Replacements in a nanobody directed at Cmr5

A tryptophan on a helical face of Cmr5, a subunit of the CRISPR system Cmr complex of Archaeoglobus fulgidus, was the landmark of this site. Together with two phenylalanines and a methionine, it offered the nanobody (VHH) binder a hydrophobic surface bordered by polar and charged side chains. All structures and effects on binding described here were computed, and none was tested by experiment.

Target sequence: MDIREIEQERASFAFKVVSDIKDKYSQNKKVQGKYSSYAEKAPTIILNNGLGATLAFFLSKLEKPIDDVDYKSINPESFGNAENIAYAFLYKHLSTWLAEGNGKDSAFSGLTNGEDPLKYIMEKTAIDVAISTEEALSILNWIKKFAKAMLEEEL

Starting nanobody sequence: EVQLVESGGGLVQPGGSLTLSCAASGFTFSLGNMAWYRQAPGKKRELVAFIPPAGHALYMDSVKGRFTISRDNAKNSVYLQMNSLRAEDTAVYYCAALDDRSDDDSWGQGTLVTVSS

The predicted pose of the binder on its target:
Amino acid sequence: MDIREIEQERASFAFKVVSDIKDKYSQNKKVQGKYSSYAEKAPTIILNNGLGATLAFFLSKLEKPIDDVDYKSINPESFGNAENIAYAFLYKHLSTWLAEGNGKDSAFSGLTNGEDPLKYIMEKTAIDVAISTEEALSILNWIKKFAKAMLEEEL
Amino acid sequence: EVQLVESGGGLVQPGGSLTLSCAASGFTFSLGNMAWYRQAPGKKRELVAFIPPAGHALYMDSVKGRFTISRDNAKNSVYLQMNSLRAEDTAVYYCAALDDRSDDDSWGQGTLVTVSS
């Protein structure tokens, strides 16, 4: 496994998902600013509270409780306000990376075989949770860099 | 100590071309994540183009098709070829080495590009 390929795939994924926010919300600085702010804070929340608590926190910011956690079913564009939209995108982006990476034939195809990461880490050992946490921090490092570089800041 | 030194800025007419260069030292350049940023007057610094060690370059939509980022690992250098320049490309252009593990990115001092008739 080429560590350089995985790092490049992290950067490429992060660029793509942040570009998607910019494209979809070019006229909505509030969504852009909220997403950037939440991406900036997420690593600290993970370090202080753990990945599971952080993912659950993001889900708690959605309008409705989630009975069966599935990142694939979340449609962030359907939410009614910038905060919910931003949390939904951040949860979906982070979960997609952890579950699928850049897809089946890429150097990184995820850690959870498409299972929602919150559900996955609730069922797995401390070692699996530690690996998932390290990967979450690695992808968030790129997501926050590109968000700061490409999106409007929340003042 | 990481050092990045930009050169090649100047005054060009709209539709013109310019090549920026960045000489890098103080790290293993062939493993470096390199980028060009720019800062126009009154605006925040923004990404222009990104080139990872062995991946395909990535471009902001505003420059895609007009600008090309490239690297020469033998010369420890990254380049930005700028074609079809427009007035809105006027900015100070910065070379950056982006750290994959922290906020400790490295920056050059910048080179001014002015697109004006």

Numbering ran sequentially along each chain and followed no antibody scheme. In the starting model, the binder's Asn33, Phe50, Leu98 and Asp100 surrounded that tryptophan, target Trp142, while the binder's Leu47, Leu58 and Met60 lay against target Phe15. Each trial was built on and compared with the reference, meaning the best design up to that point.

In trial 1, L31D seemed slightly favorable to predicted binding, and the variant became the reference. The binder's Leu31, in CDR1, had rested against target Arg4, whereas the aspartate only grazed it. A carboxylate near an arginine plausibly gave a better electrostatic match, although this model showed no salt bridge between them.

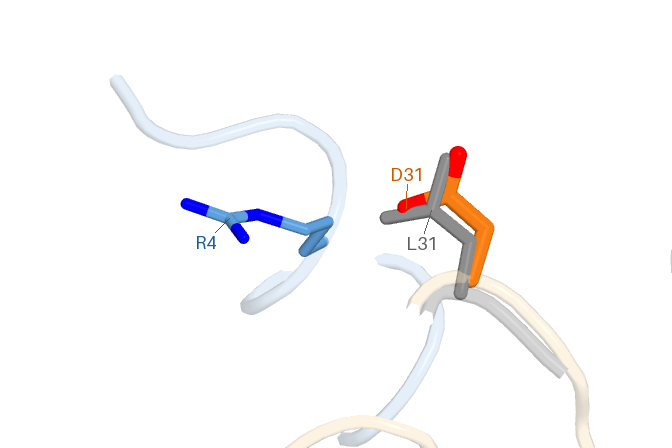
L31D is shown beside target Arg4, with the old side chain in gray, the new one in orange and the target residue in blue. Each close-up shows one of several predicted models, with close polar atoms joined by dashes; only those that persist from model to model count as bonds in the text.

Trial 2 evaluated D99N, and the computed call was neutral, so the reference stayed. This CDR3 position hydrogen bonded to target Asn141 and Lys145 through its backbone with either residue, which probably explained why the charge mattered little. Elsewhere, binder Ala54 lost its bond to target Gln8, and binder Met60 parted from target Phe15 and Lys22, at no evident cost.

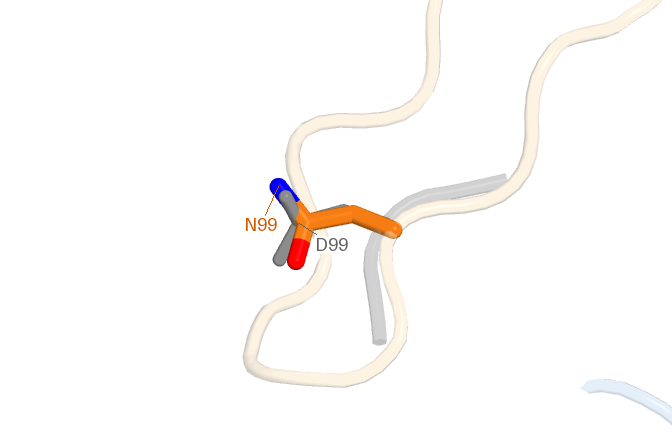
D99N is shown with no target residue close enough to be drawn.

For H56Q/Y59M in trial 3, the predicted outcome was essentially unchanged affinity, and neither replacement was kept. Both lay at the margin of the interface in CDR2. Binder position 56 had no lasting contact as histidine or glutamine, and position 59 only brushed target Phe15 as tyrosine or methionine, leaving little to gain or lose.

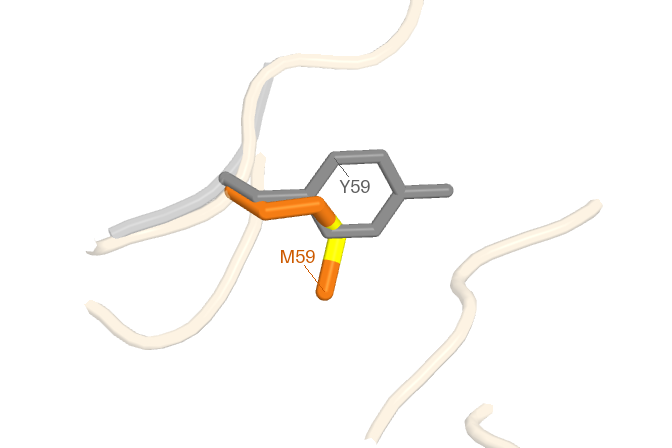
Y59M is shown with no target residue near enough to appear.

Checked in silico in trial 4, A54T looked like a slight downgrade and was dropped. The binder's Ala54, in CDR2, had made a backbone hydrogen bond to target Gln8, and threonine merely leaned on that residue. Farther away, binder Lys44 traded its bonds to the backbone of target Lys148 and Leu151 for a salt bridge with Glu153. A beta-branched side chain may have suited the loop less well, but several contacts shifted and no single cause stood out.

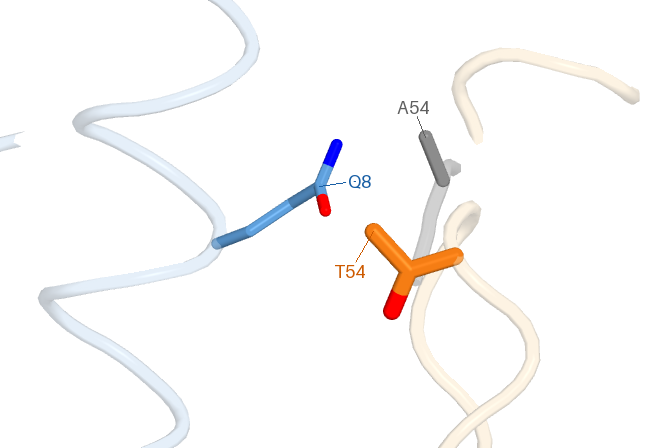
A54T is shown with target Gln8.

Placed in the reference in trial 5, N33Y/A54D appeared favorable to modeled binding, and both replacements were carried forward. In CDR1, the binder's Asn33 had touched only target Trp142. Tyr33 kept that contact, spread across target Glu7, Gln8 and Ala11, and hydrogen bonded to the backbone of Gln8. Binder Asp54 retained the backbone bond that alanine had made to target Gln8 and added packing against it.

Around them, binder Phe50, Leu58 and Leu98 gained contacts with target Phe15, Ser12 and Lys145, respectively, while binder Met60 and Asp99 gave some up. An aromatic ring large enough to bridge two helical segments of the target was an appealing explanation, but the replacements arrived together and the gain belonged to the pair.

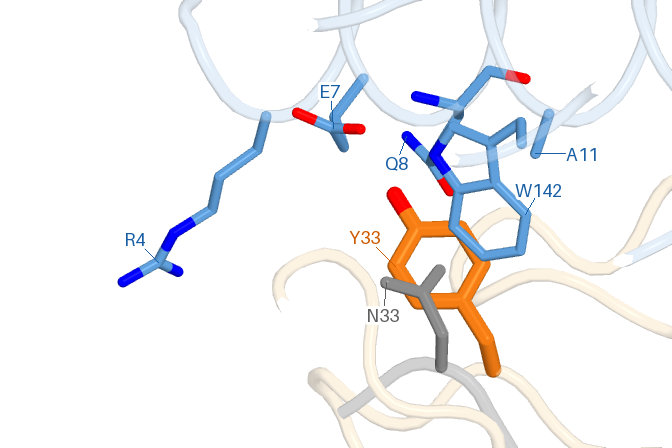
N33Y is shown among target Arg4, Glu7, Gln8, Ala11 and Trp142.

D54S was assessed in trial 6, and the predicted effect on binding was neutral, leaving Asp54 in the reference. Serine preserved the backbone bond to target Gln8 and exchanged the aspartate's packing for a side-chain hydrogen bond. The binder therefore did not seem to need a negative charge at this position.

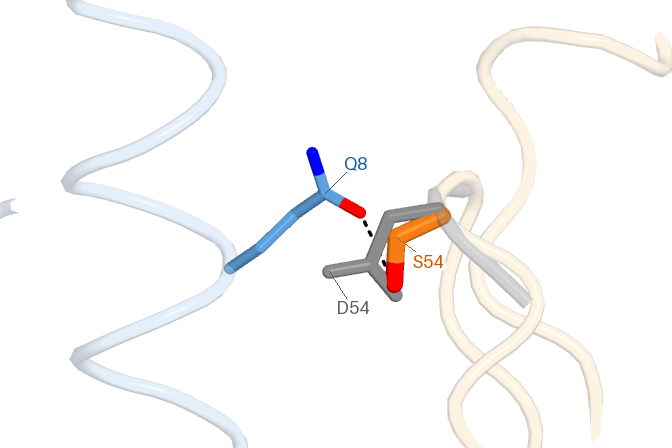
D54S is shown next to target Gln8.

The prediction for L58V in trial 7 was a large loss of affinity, and the reference kept its leucine. From CDR2, the binder's Leu58 had covered both Ser12 and Phe15 of the target, whereas valine reached only Phe15. Binder Tyr33, Phe50 and Leu98 also came away from target Ala11, Phe15 and Lys145, respectively. Valine is shorter and branches closer to the backbone, so it probably underfilled this spot and altered how the binder sat. New contacts elsewhere, including a salt bridge from binder Asp103 to target Lys144, did not compensate.

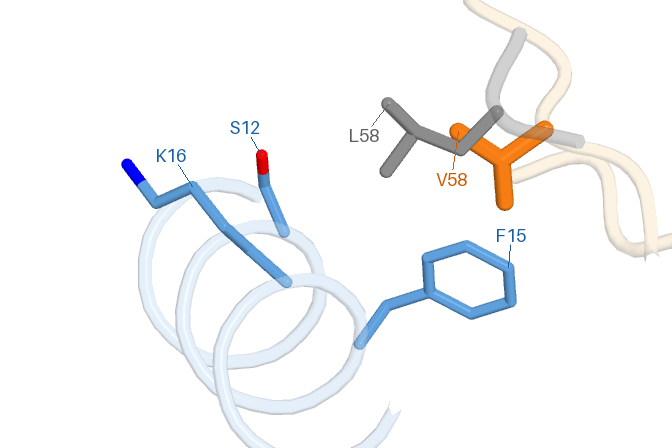
L58V is shown with target Ser12, Phe15 and Lys16.

Modeled in trial 8, D31Q/D54S looked like a wash and was not adopted. By this stage the reference's Asp31 formed a salt bridge with target Arg4, which glutamine replaced with simple packing. Binder Ser54 again hydrogen bonded to target Gln8. Because D54S alone had been neutral, the result suggested that the salt bridge was dispensable, though gains elsewhere, such as binder Pro52 settling against target Gln8, could have masked a small cost.

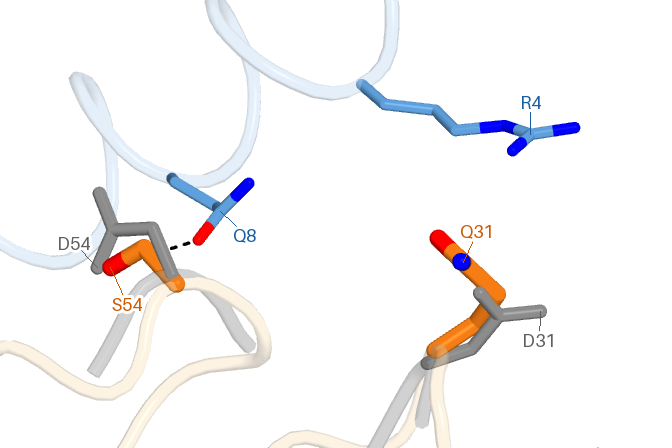
D31Q/D54S is shown with target Arg4 and Gln8.

In trial 9, P52L seemed favorable to predicted binding and entered the reference. The binder's Pro52, in CDR2, had scarcely reached target Gln8, while leucine lay against it. Binder Asp100 also gained a backbone hydrogen bond to target Asn141. The longer hydrophobic side chain may have filled space beside the glutamine, and releasing the proline's backbone constraint may also have helped the loop settle.

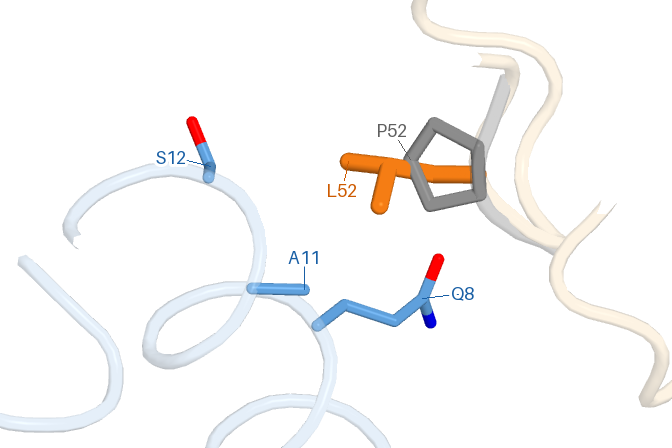
P52L is shown with target Gln8, Ala11 and Ser12.

Trial 10 evaluated L58Y, and the computed verdict was neutral, so leucine remained. Tyrosine covered target Ser12 and Phe15 as leucine had, and added a hydrogen bond to Ser12. Against that, binder Asp31 lost its salt bridge to target Arg4, binder Phe50 left target Phe15, and binder Asp100 lost its bond to target Asn141. Taken with the valine result, this suggested that position 58 needed enough reach to span both target residues, whether the side chain was aliphatic or aromatic.

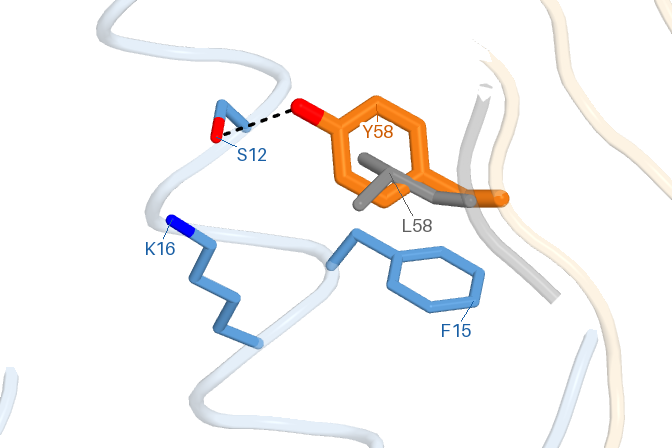
L58Y is shown with target Ser12, Phe15 and Lys16.

For D100S in trial 11, the predicted outcome was a slight gain of affinity, and the variant became the reference. The binder's Asp100, in CDR3, had held its negative charge close to that of target Glu7. Serine hydrogen bonded to Glu7 instead, stayed against target Trp142, and touched target Asn141 where there had been a backbone bond. Exchanging a repulsive carboxylate for a small hydrogen-bond donor was the likely benefit.

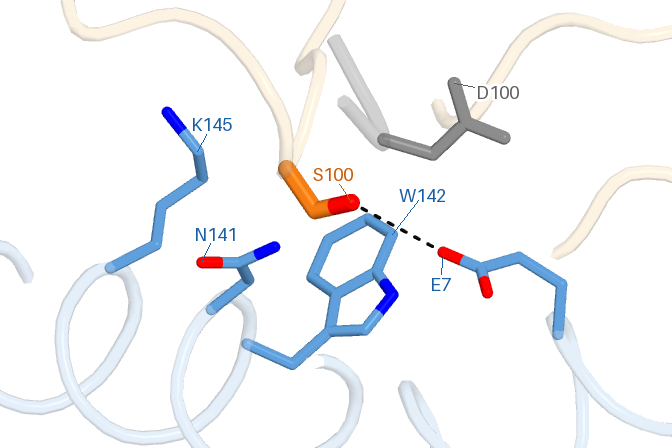
D100S is shown among target Glu7, Asn141, Trp142 and Lys145.

Checked computationally in trial 12, D54N looked no better or worse and was left out. Asparagine reproduced both the backbone bond and the packing that aspartate made with target Gln8, again implying that charge mattered little here. The binder's Asp31 lost its salt bridge to target Arg4 with no apparent penalty.

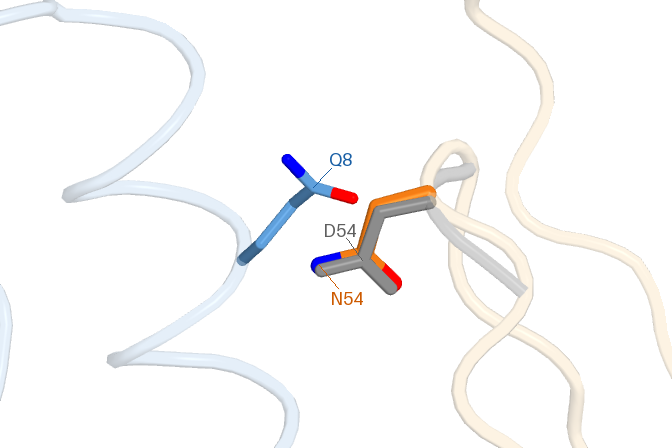
D54N is shown beside target Gln8.

In trial 13, Y33F appeared inconsequential for modeled binding, and the reference kept tyrosine. Phenylalanine contacted the same target residues, Glu7, Gln8, Ala11 and Trp142, but had no hydroxyl to bond with the Gln8 backbone. The ring thus seemed to matter more than that bond. Binder Leu52 also slipped off target Gln8, a caution against attributing the effect of P52L wholly to that contact.

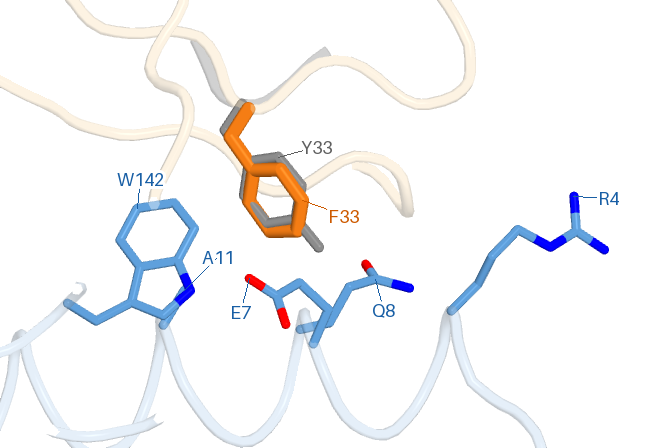
Y33F is shown among target Arg4, Glu7, Gln8, Ala11 and Trp142.

P53N was evaluated in trial 14, and the predicted effect on binding was unfavorable, so proline stayed. Both residues lay against target Gln8 from CDR2, and the direct contacts did not explain the loss. Nearby, however, binder Tyr33 withdrew from target Ala11 and binder Leu52 from target Gln8. The rigid proline may have maintained a loop shape that positioned its neighbors.

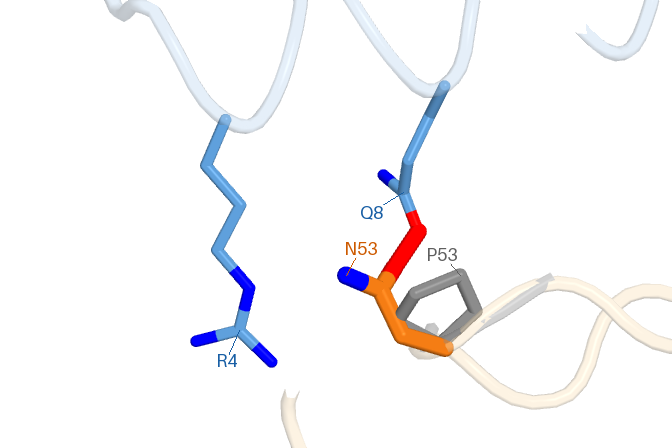
P53N is shown with target Arg4 and Gln8.

The prediction for R101N in trial 15 was no appreciable change in affinity, and the reference stood. The binder's Arg101, in CDR3, had only skimmed target Glu7 and Asn141, and asparagine skimmed Asn141 alone. Neither side chain appeared engaged enough to make much difference.

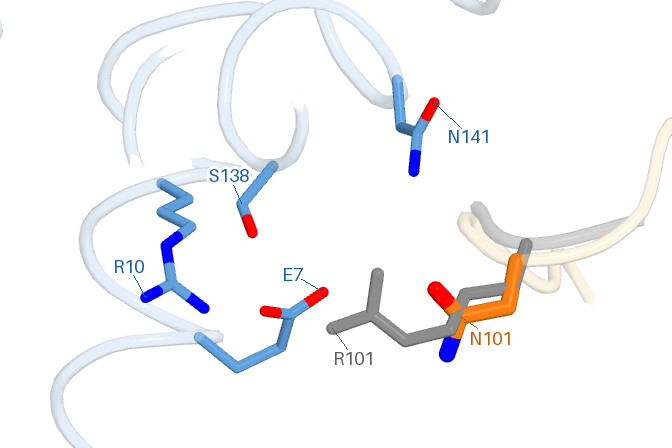
R101N is shown with target Glu7, Arg10, Ser138 and Asn141.

The best design overall was the reference established in trial 11, carrying L31D/N33Y/P52L/A54D/D100S. Its predicted binding was far better than that of the starting nanobody, and its interface was modeled with confidence.

Final nanobody sequence: EVQLVESGGGLVQPGGSLTLSCAASGFTFSDGYMAWYRQAPGKKRELVAFILPDGHALYMDSVKGRFTISRDNAKNSVYLQMNSLRAEDTAVYYCAALDSRSDDDSWGQGTLVTVSS

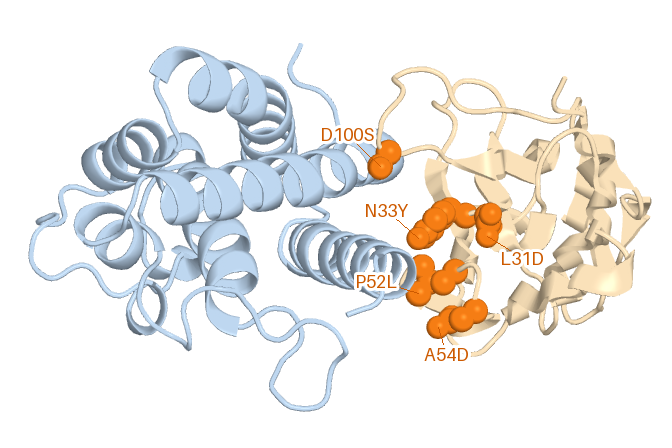
The whole final complex is shown with the target in pale blue, the binder in pale orange and the side chains that differ from the start as orange spheres.

The predictions favored a binder that covered the target's hydrophobic face with substantial side chains. An aromatic ring at binder position 33, tyrosine or phenylalanine, linked target Trp142 to Glu7, Gln8 and Ala11. Position 58 did best with leucine or tyrosine spanning target Ser12 and Phe15. Binder Leu47, Phe50 and Leu98 completed the cover over target Phe15, Trp142, Phe146 and Met150, and binder Asp105 paired with target Lys145, although these four were never varied.

Beside target Gln8, the models preferred leucine at binder position 52 and proline at 53, and accepted aspartate, asparagine or serine at 54. They slightly favored a small neutral donor at binder position 100, facing target Glu7, and aspartate over leucine at 31, facing target Arg4, where glutamine also seemed tolerable. They argued most strongly against shortening binder position 58 to valine, plainly against asparagine at 53, and mildly against threonine at 54 or aspartate at 100. Across the series, keeping the central packing intact appeared to count for more than any single hydrogen bond or salt bridge.